The target is a DUF4365 domain-containing protein from Alphaproteobacteria.

Target sequence: MAETKPERRSSHQTQWAAQFAVASELCKRGYEVALTMGNHPTKDLMVSSPNGVNFGIDVKGLYKRNYWTVKKKPDRNDIFYVLAFMPNDEKNRFFVLSQTEANEGLNQESIRAAAAAEKRGVTGYREKFPGISWRFAEKYENFWDKLPK

Starting binder: GLTREEVANMTREELEEYIDTMENYEEMFDDFIQSDFLDENFPGGDLESEEDEADFEAVMRSFLNFVVEEEEEEEEQ

The two are predicted to dock like this:
């Protein structure tokens, strides 16, 4: 009897769920939000604060526990990340980072990966799958108050 | 296309080079790290665990096996 293939879940569907969930959280907090619908190269949400400050949010969603795959970007003070956990049978969780904090999280994981490669005797290691760990992100859970006012 | 036997016989460098040729590897990796395939074919599943760190060759090999399975499923449809 052949085993059933494991069912896959689309990261595309999870990403949309995350963007909608983050937009909802922002609306509840008085922000004006526009989704870019994938038409903007650097941000998923365009946001205006209650006091009229404009900024962007990049969103990255996961439905199963793992690290968030993101790439390092230049430091900016007008772009934030919201890393989202969108599980099927648990409460959604959100971690709010500045671009600088996201870059710090990326650097910490790159250092960890390079150290692990050195321990295994690997030379010429090049990171292929950069990202931010849960250990780093948990420090920023529900830090919506860091967003511009 | 790529077969499971080919993936099993690749060196770390060959795995890296093959992944470099893939135009969509980042999107597929996102699917892989959230898949049941990872849980079933790479014990521990949680790539951020301190106990799972360091074995990037195993991660790349498992990822390419996921890619092989994806292509087989698309051909059956």
């Amino acid at each position: 009897m052949a085993e059933t293939k494991p069912e896959r879940r689309s990261s595309h569907q999870t990403q949309w769920a995350a963007q909608f969930a983050v937009a909802s959280e922002l609306c509840k907090r008085g922000y004006e939000v526009a989704l870019t619908m994938g038409n903007h190269p650097t941000k998923d949400l365009m946001v205006s604060s209650p006091n009229g400050v404009n900024f962007g949010i990049d969103v990255k969603g996961l439905y199963k526990r793992n690290y968030w795959t993101v790439k390092k970007k230049p430091d900016r003070n007008d772009i934030f990340y919201v890393l989202a956990f969108m599980p099927n049978d648990e409460k959604n969780r959100f971690f709010v980072l500045s671009q600088t904090e996201a870059n710090e999280g990326l650097n910490q994981e790159s250092i960890r990966a390079a150290a692990a490669a050195e321990k295994r005797g690997v030379t010429g290691y090049r990171e292929k799958f950069p990202g931010i760990s849960w250990r780093f992100a948990e420090k920023y859970e529900n830090f919506w108050d860091k967003l511009p006012k | 296309g790529l077969t499971r036997e080919e993936v099993a016989n690749m060196t770390r460098e060959e795995l890296e080079e093959y992944i470099d040729t893939m135009e969509n590897y980042e999107e597929m990796f996102d699917d892989f790290i959230q898949s049941d395939f990872l849980d079933e074919n790479f014990p521990g599943g949680d790539l951020e665990s301190e106990e799972d760190e360091a074995d990037f060759e195993a991660v790349m090999r498992s990822f390419l096996n996921f890619v092989v399975e994806e292509e087989e499923e698309e051909e059956e449809q």

Every structure here is computed, and every verdict on binding comes from those models rather than from measurement.

## Design 1: position 66

Q: Would F66→Y strengthen the binder's grip on the target?

A: No, predicted binding stays roughly where it was. F66, in the binder's last helix, rests against target R8, while tyrosine finds no lasting contact, so that touch probably matters little. The starting binder remains the reference, the best design so far and the base for the next mutation.

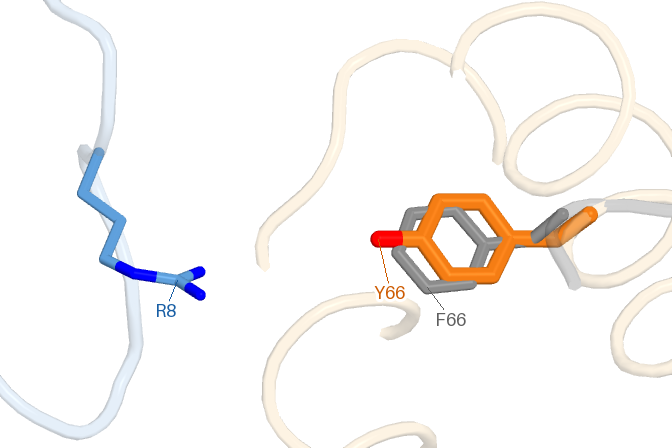
F66→Y near target R8, with the old side chain gray, the new one orange and target residues blue. Throughout, dashed lines are the polar contacts of just the one model drawn; the text counts only contacts that most of the models share.

## Design 2: positions 25, 48 and 54

Q: What happens to binding with Y25→A + E48→M + A54→G?

A: It is predicted to improve. In helix 3, alanine keeps tyrosine's contact with target F129. In the binder's long loop, E48 lay against target S133 and W134. Methionine instead packs against target Y67, E109, G131 and S133, and its backbone hydrogen bonds to R135. G54 adds a backbone hydrogen bond to target R120, which alanine only grazed.

An uncharged, flexible side chain plausibly suits a site holding an aromatic ring and a glutamate, though no mutation can take sole credit. All three carry forward in the new reference.

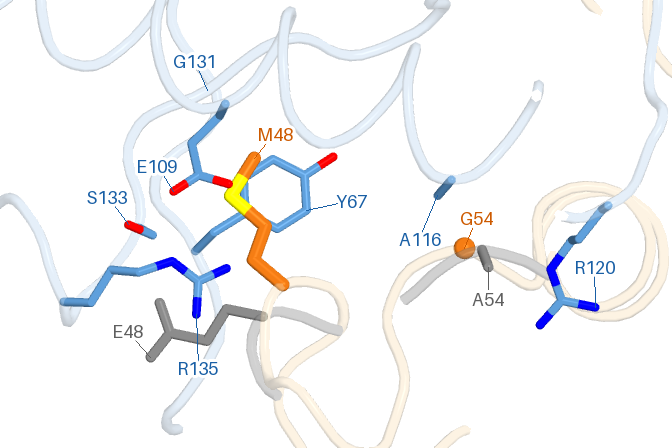
E48→M and A54→G with target Y67, E109, R120, G131, S133 and R135.

## Design 3: positions 30, 34 and 66

Q: Would D30→R + Q34→E + F66→K help or hurt the interaction?

A: Hurt badly, by prediction, and the model cannot place the binder with confidence. In the reference, D30 forms a salt bridge with target K60, Q34 hydrogen bonds to the backbone of target Y63, and F66 hardly reaches the target. Putting a positive arginine beside a lysine is one plausible cause.

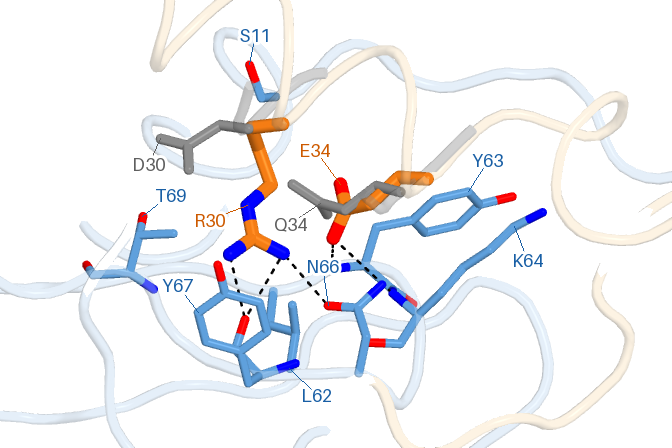
Q34→E and D30→R with target L62, Y63, K64 and T69.

## Design 4: position 53

Q: Would E53→V tighten the binder's hold?

A: No, the modelled hold is about the same. This loop glutamate forms salt bridges with target R112 and R135. Valine trades them for packing against target R112 and A113 and a backbone hydrogen bond to R120. Neighboring contacts reshuffle, and the gains seem to offset the losses. The reference keeps E53.

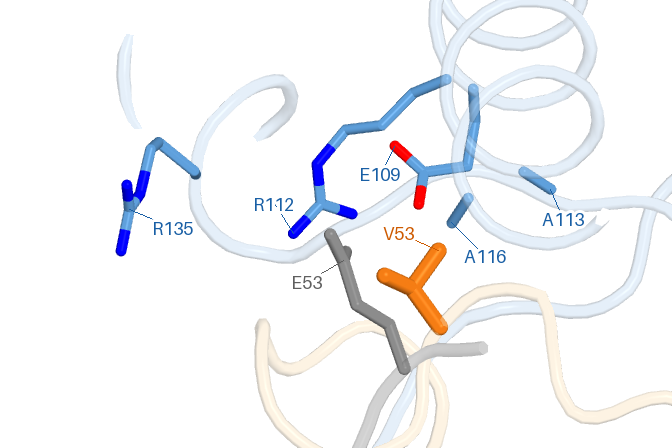
E53→V with target R112, A113 and R135.

## Design 5: positions 33, 34 and 47

Q: What happens if we go with I33→V + Q34→M + L47→E?

A: Predicted binding gets much weaker. The pose shifts, and V33 keeps its backbone bond to target N66 but loses the packing there. M34 gives up glutamine's hydrogen bonds to target Y63 and lies against S11, T14 and G61. E47 loses leucine's hold on target N66 and Y67, perhaps because a carboxylate is a poor partner for an aromatic ring.

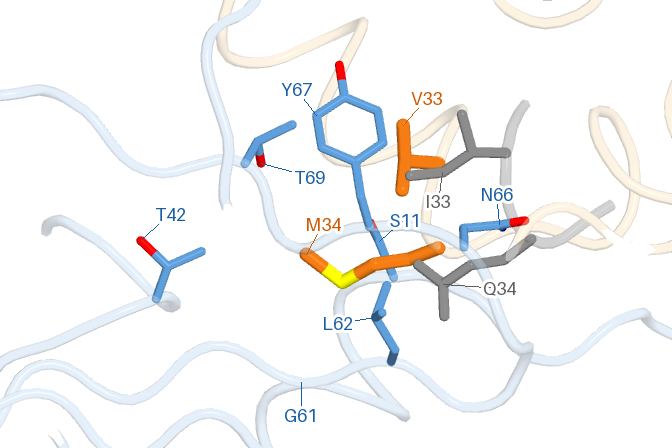
Q34→M and I33→V with target S11, G61, L62 and N66.

## Design 6: position 73

Q: Would E73→P help or hurt?

A: Hurt, according to the model. E73, near the binder's C-terminus, forms a salt bridge with target K5, and proline makes no stable contact. Proline also lacks the backbone NH that a helix needs, so both charge and shape may contribute.

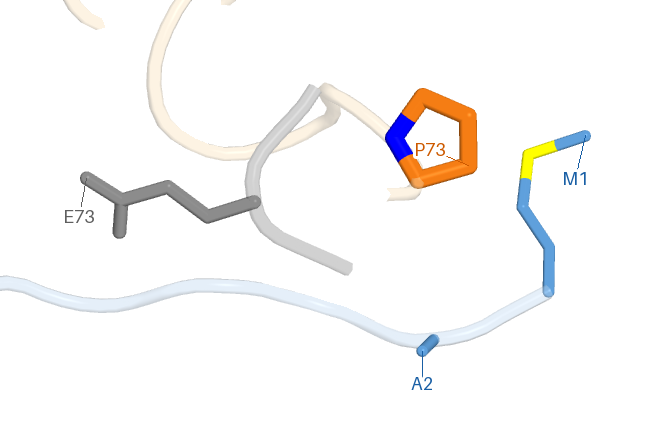
E73→P near target M1 and A2, with the old binder laid onto the new pose.

## Design 7: positions 16, 25 and 34

Q: Would E16→D + A25→M + Q34→Y strengthen the grip?

A: No, the predicted grip is far weaker, and no reliable pose emerges. In the reference, E16 lies against target K128, A25 against F129, and Q34 against L62 and Y63. Tyrosine may be too bulky to reproduce glutamine's hydrogen bonds, but without a pose that is a guess.

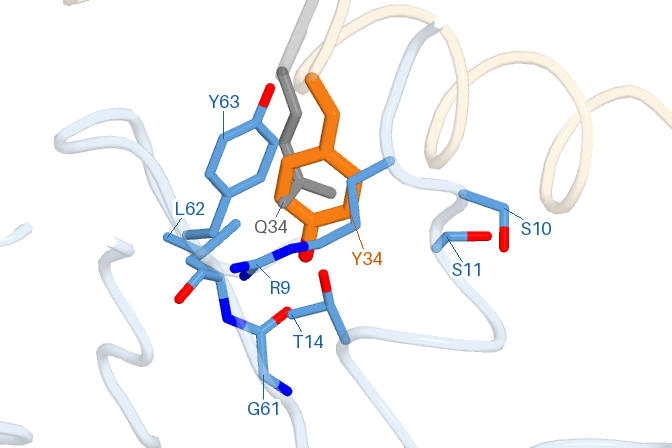
Q34→Y with target S11, G61, L62 and Y63.

## Design 8: positions 12, 33 and 73

Q: What does R12→S + I33→L + E73→Q do to binding?

A: It falls sharply in the prediction. R12, in helix 2, packs against target V122 and hydrogen bonds to the T123 backbone, and the short serine does neither. Neutral Q73 loses the salt bridge to target K5. L33 keeps its contacts with target N66 and adds Y67, so suspicion falls more on the other two.

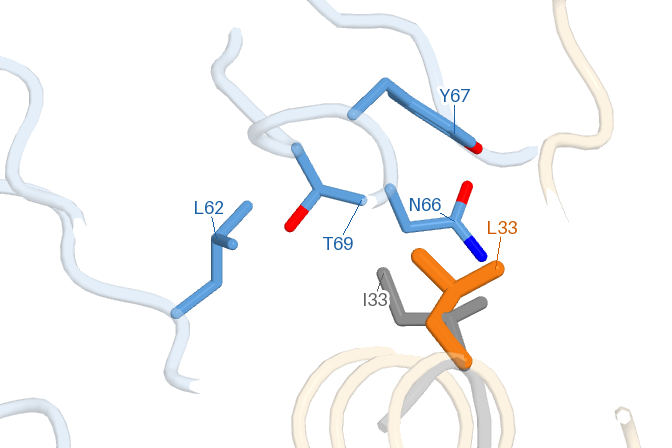
I33→L with target L62, N66, Y67 and T69.

## Design 9: positions 16, 25 and 54

Q: Would E16→S + A25→P + G54→A help or hurt the interaction?

A: Hurt, as modelled. S16 replaces packing against target K128 with hydrogen bonds, and P25 still touches target F129. A54 loses glycine's backbone bond to target R120, and nearby binder residues E53 and D55 lose contacts too. The loop may need glycine's flexibility, though this design cannot show that alone.

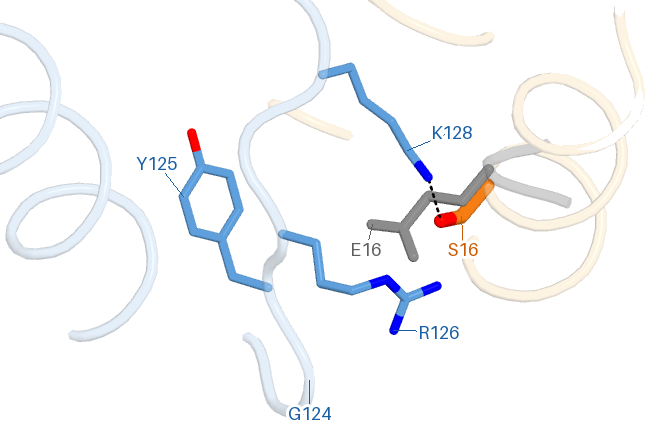
E16→S with target Y125, R126 and K128.

## Design 10: position 16

Q: Would E16→S on its own strengthen the hold?

A: No, it weakens the predicted hold. Serine again hydrogen bonds to target K128 where glutamate packed against it, while binder D46 loses touch with target N66. A long, negative side chain probably suits this positive patch better than a short, neutral one, even with the new hydrogen bonds.

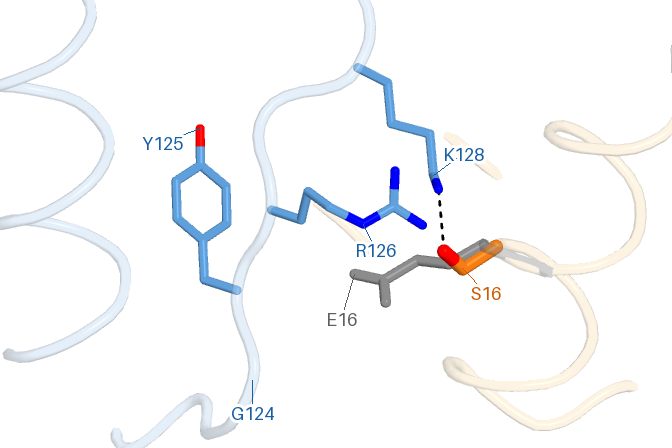
E16→S beside target R126 and K128.

## Design 11: positions 20, 46 and 49

Q: What happens to binding with D20→Y + D46→E + S49→N?

A: It is expected to get much weaker. D20, in helix 2, forms salt bridges with target R126 and K128. Tyrosine packs against both and hydrogen bonds to the R126 backbone, but offers no charge. In the loop, E46 moves from target N66 to R65, N49 loses serine's faint touch on target R135, and L47 comes away from target Y67. Lost charge pairing and a disturbed loop could both be responsible.

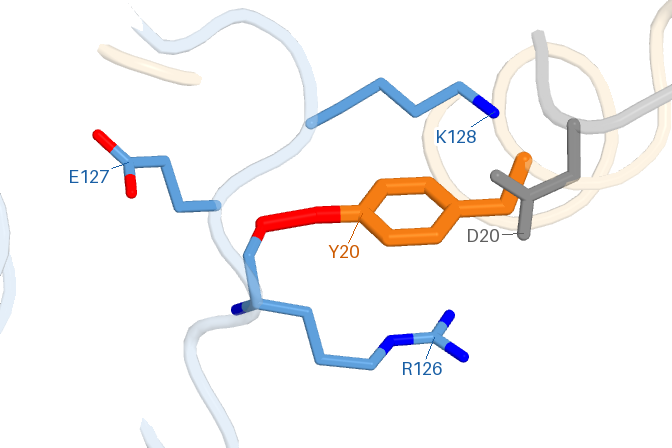
D20→Y with target R126, E127 and K128.

## Design 12: position 47

Q: Would L47→I help or hurt?

A: Hurt, the prediction says. Isoleucine still packs against target Y67, but the backbone hydrogen bond to target N66 disappears, as does binder D46's contact with that residue. Isoleucine branches closer to the backbone than leucine, which may push the loop out of position.

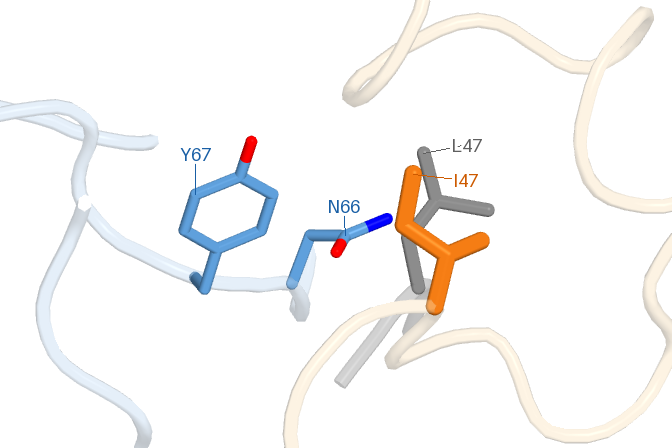
L47→I with target N66 and Y67.

## Design 13: positions 16, 20 and 47

Q: Would E16→P + D20→E + L47→F firm up the grip?

A: No, the computed grip is far weaker, with no trustworthy placement of the binder. The mutations disturb both helix 2, which faces target R126 and K128, and the loop at target N66 and Y67. A proline in the helix and a bulkier ring in the loop are both plausible causes.

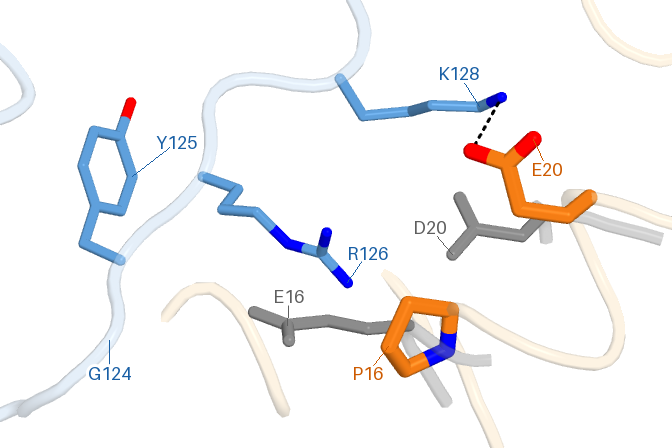
D20→E and E16→P with target Y125, R126 and K128.

## Design 14: positions 19, 30 and 31

Q: What happens if we go with I19→L + D30→Q + D31→A?

A: Modelled binding drops steeply. L19 keeps isoleucine's contact with target F129. Q30 still hydrogen bonds to target T69 but loses the salt bridge to K60, and A31 cannot make aspartate's hydrogen bonds to target S11. This points to the helix 3 aspartates as likely anchors.

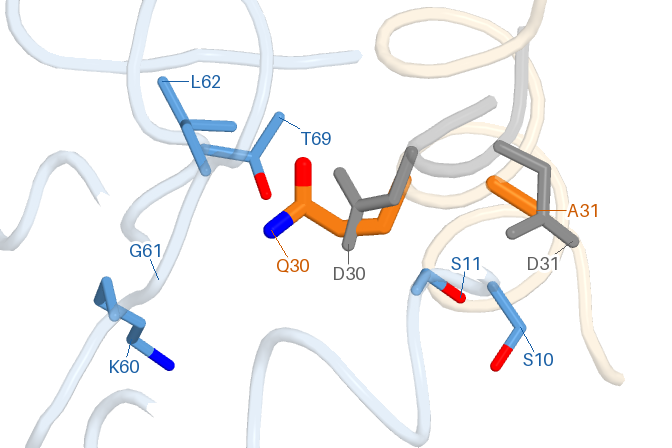
D30→Q and D31→A with target S11, K60 and T69.

## Design 15: position 56

Q: Would F56→W help or hurt the interaction?

A: Help, by prediction. F56, in the binder's last helix, lies against target A113, A116, A117 and Y125. Tryptophan packs against target Y67 instead, and binder E53 loses its salt bridge to target R112. The larger ring may make a good partner for the tyrosine, but the contacts alone don't explain the gain. This becomes the reference.

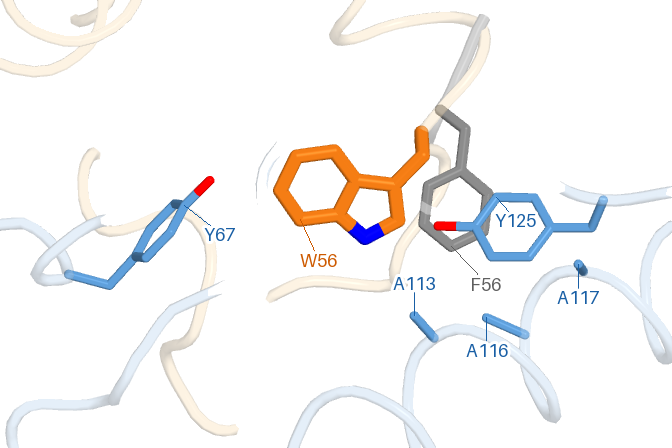
F56→W with target Y67, A113, A116, A117 and Y125.

## Design 16: positions 49, 56 and 74

Q: Would S49→E + W56→N + E74→A strengthen the hold?

A: No, it greatly weakens the predicted hold. E49 trades a backbone bond to target R112 for a salt bridge with R65. N56 leaves target Y67 for Y125, and position 74 has no lasting contact either way. Replacing a large ring with a small polar group is a likely cost, though it is not tested alone.

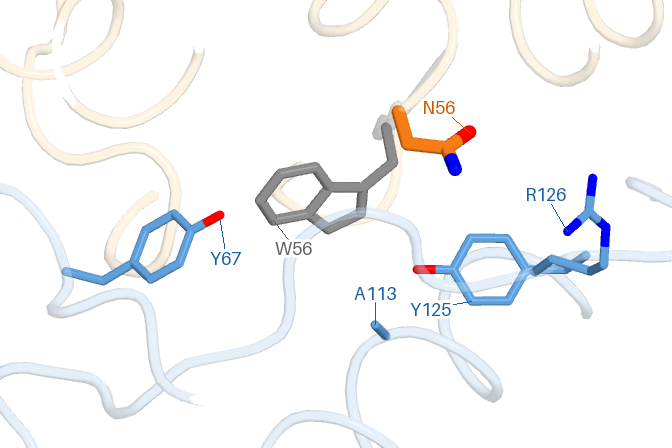
W56→N with target Y67, A113 and Y125.

## Design 17: position 16

Q: What does E16→S do now that the binder has W56?

A: Predicted binding gets weaker. In this reference, E16 forms a salt bridge with target R126 as well as packing against K128. Serine hydrogen bonds only to K128, and binder I19 loses its contact with that lysine. The patch again seems to prefer glutamate's reach and charge.

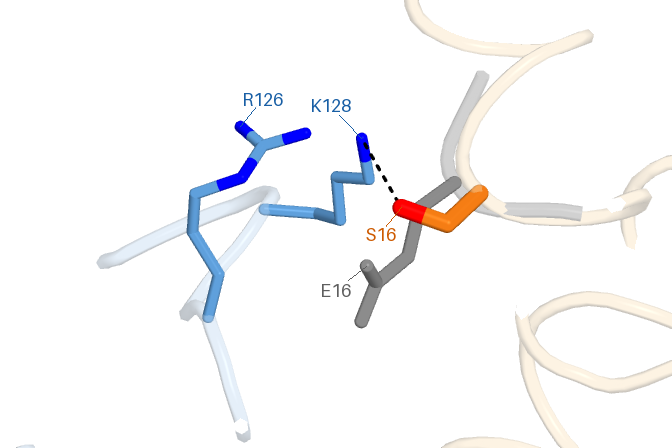
E16→S with target R126 and K128.

## Design 18: positions 16, 56 and 62

Q: Would E16→S + W56→N + S62→A help or hurt?

A: Hurt a great deal, in the model. S16 again gives up the salt bridge to target R126. N56 loses target Y67 and only brushes Y125, while position 62 makes no stable contact before or after. The binder also loses backbone bonds to target K64 and N66. The drop exceeds that of E16→S alone, which suggests that losing tryptophan adds to the cost.

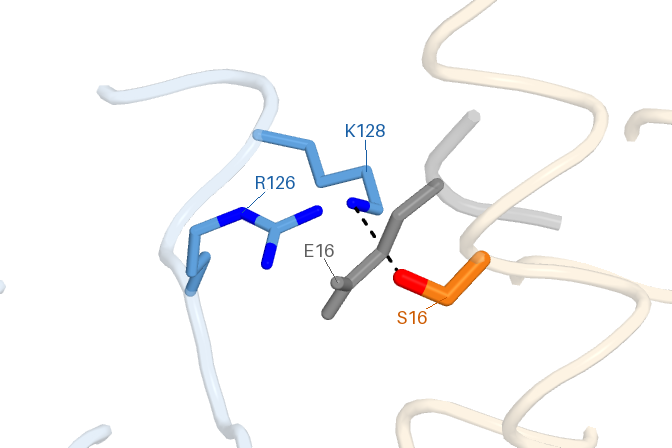
E16→S next to target R126 and K128.

## What the target wants

The best design overall is design 15, which carries Y25→A + E48→M + A54→G + F56→W and is predicted to bind far better than the starting binder.

Final binder: GLTREEVANMTREELEEYIDTMENAEEMFDDFIQSDFLDENFPGGDLMSEEDEGDWEAVMRSFLNFVVEEEEEEEEQ

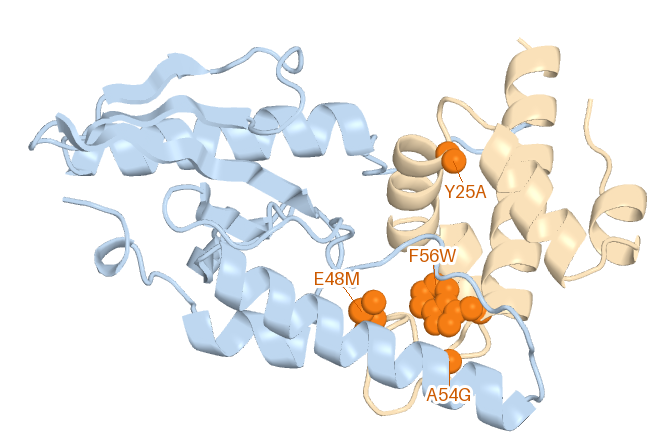
The final complex, with the target pale blue, the binder pale orange and the side chains that differ from the start as orange spheres.

The predictions favor acidic side chains facing this target's lysines and arginines: binder E16 and D20 at target R126 and K128, D30 at K60, and E73 at K5. They also favor keeping the hydrogen bonds of binder R12, D31 and Q34 to target T123, S11 and Y63. Among these binder positions, only 16 and 73 are tested singly.

Around target Y67, the models favor hydrophobic groups, with F29 in place, leucine at 47, methionine at 48 and tryptophan at 56. Binder I19, A25, F29 and F63 cover target F129, and glycine at 54 appears to suit the loop beside target R120. Binder positions 53 and 66 tolerate the single swaps tried.

The predictions argue against serine at 16, isoleucine at 47, proline at 73 and, less directly, asparagine at 56 or giving up the aspartates at 20, 30 and 31.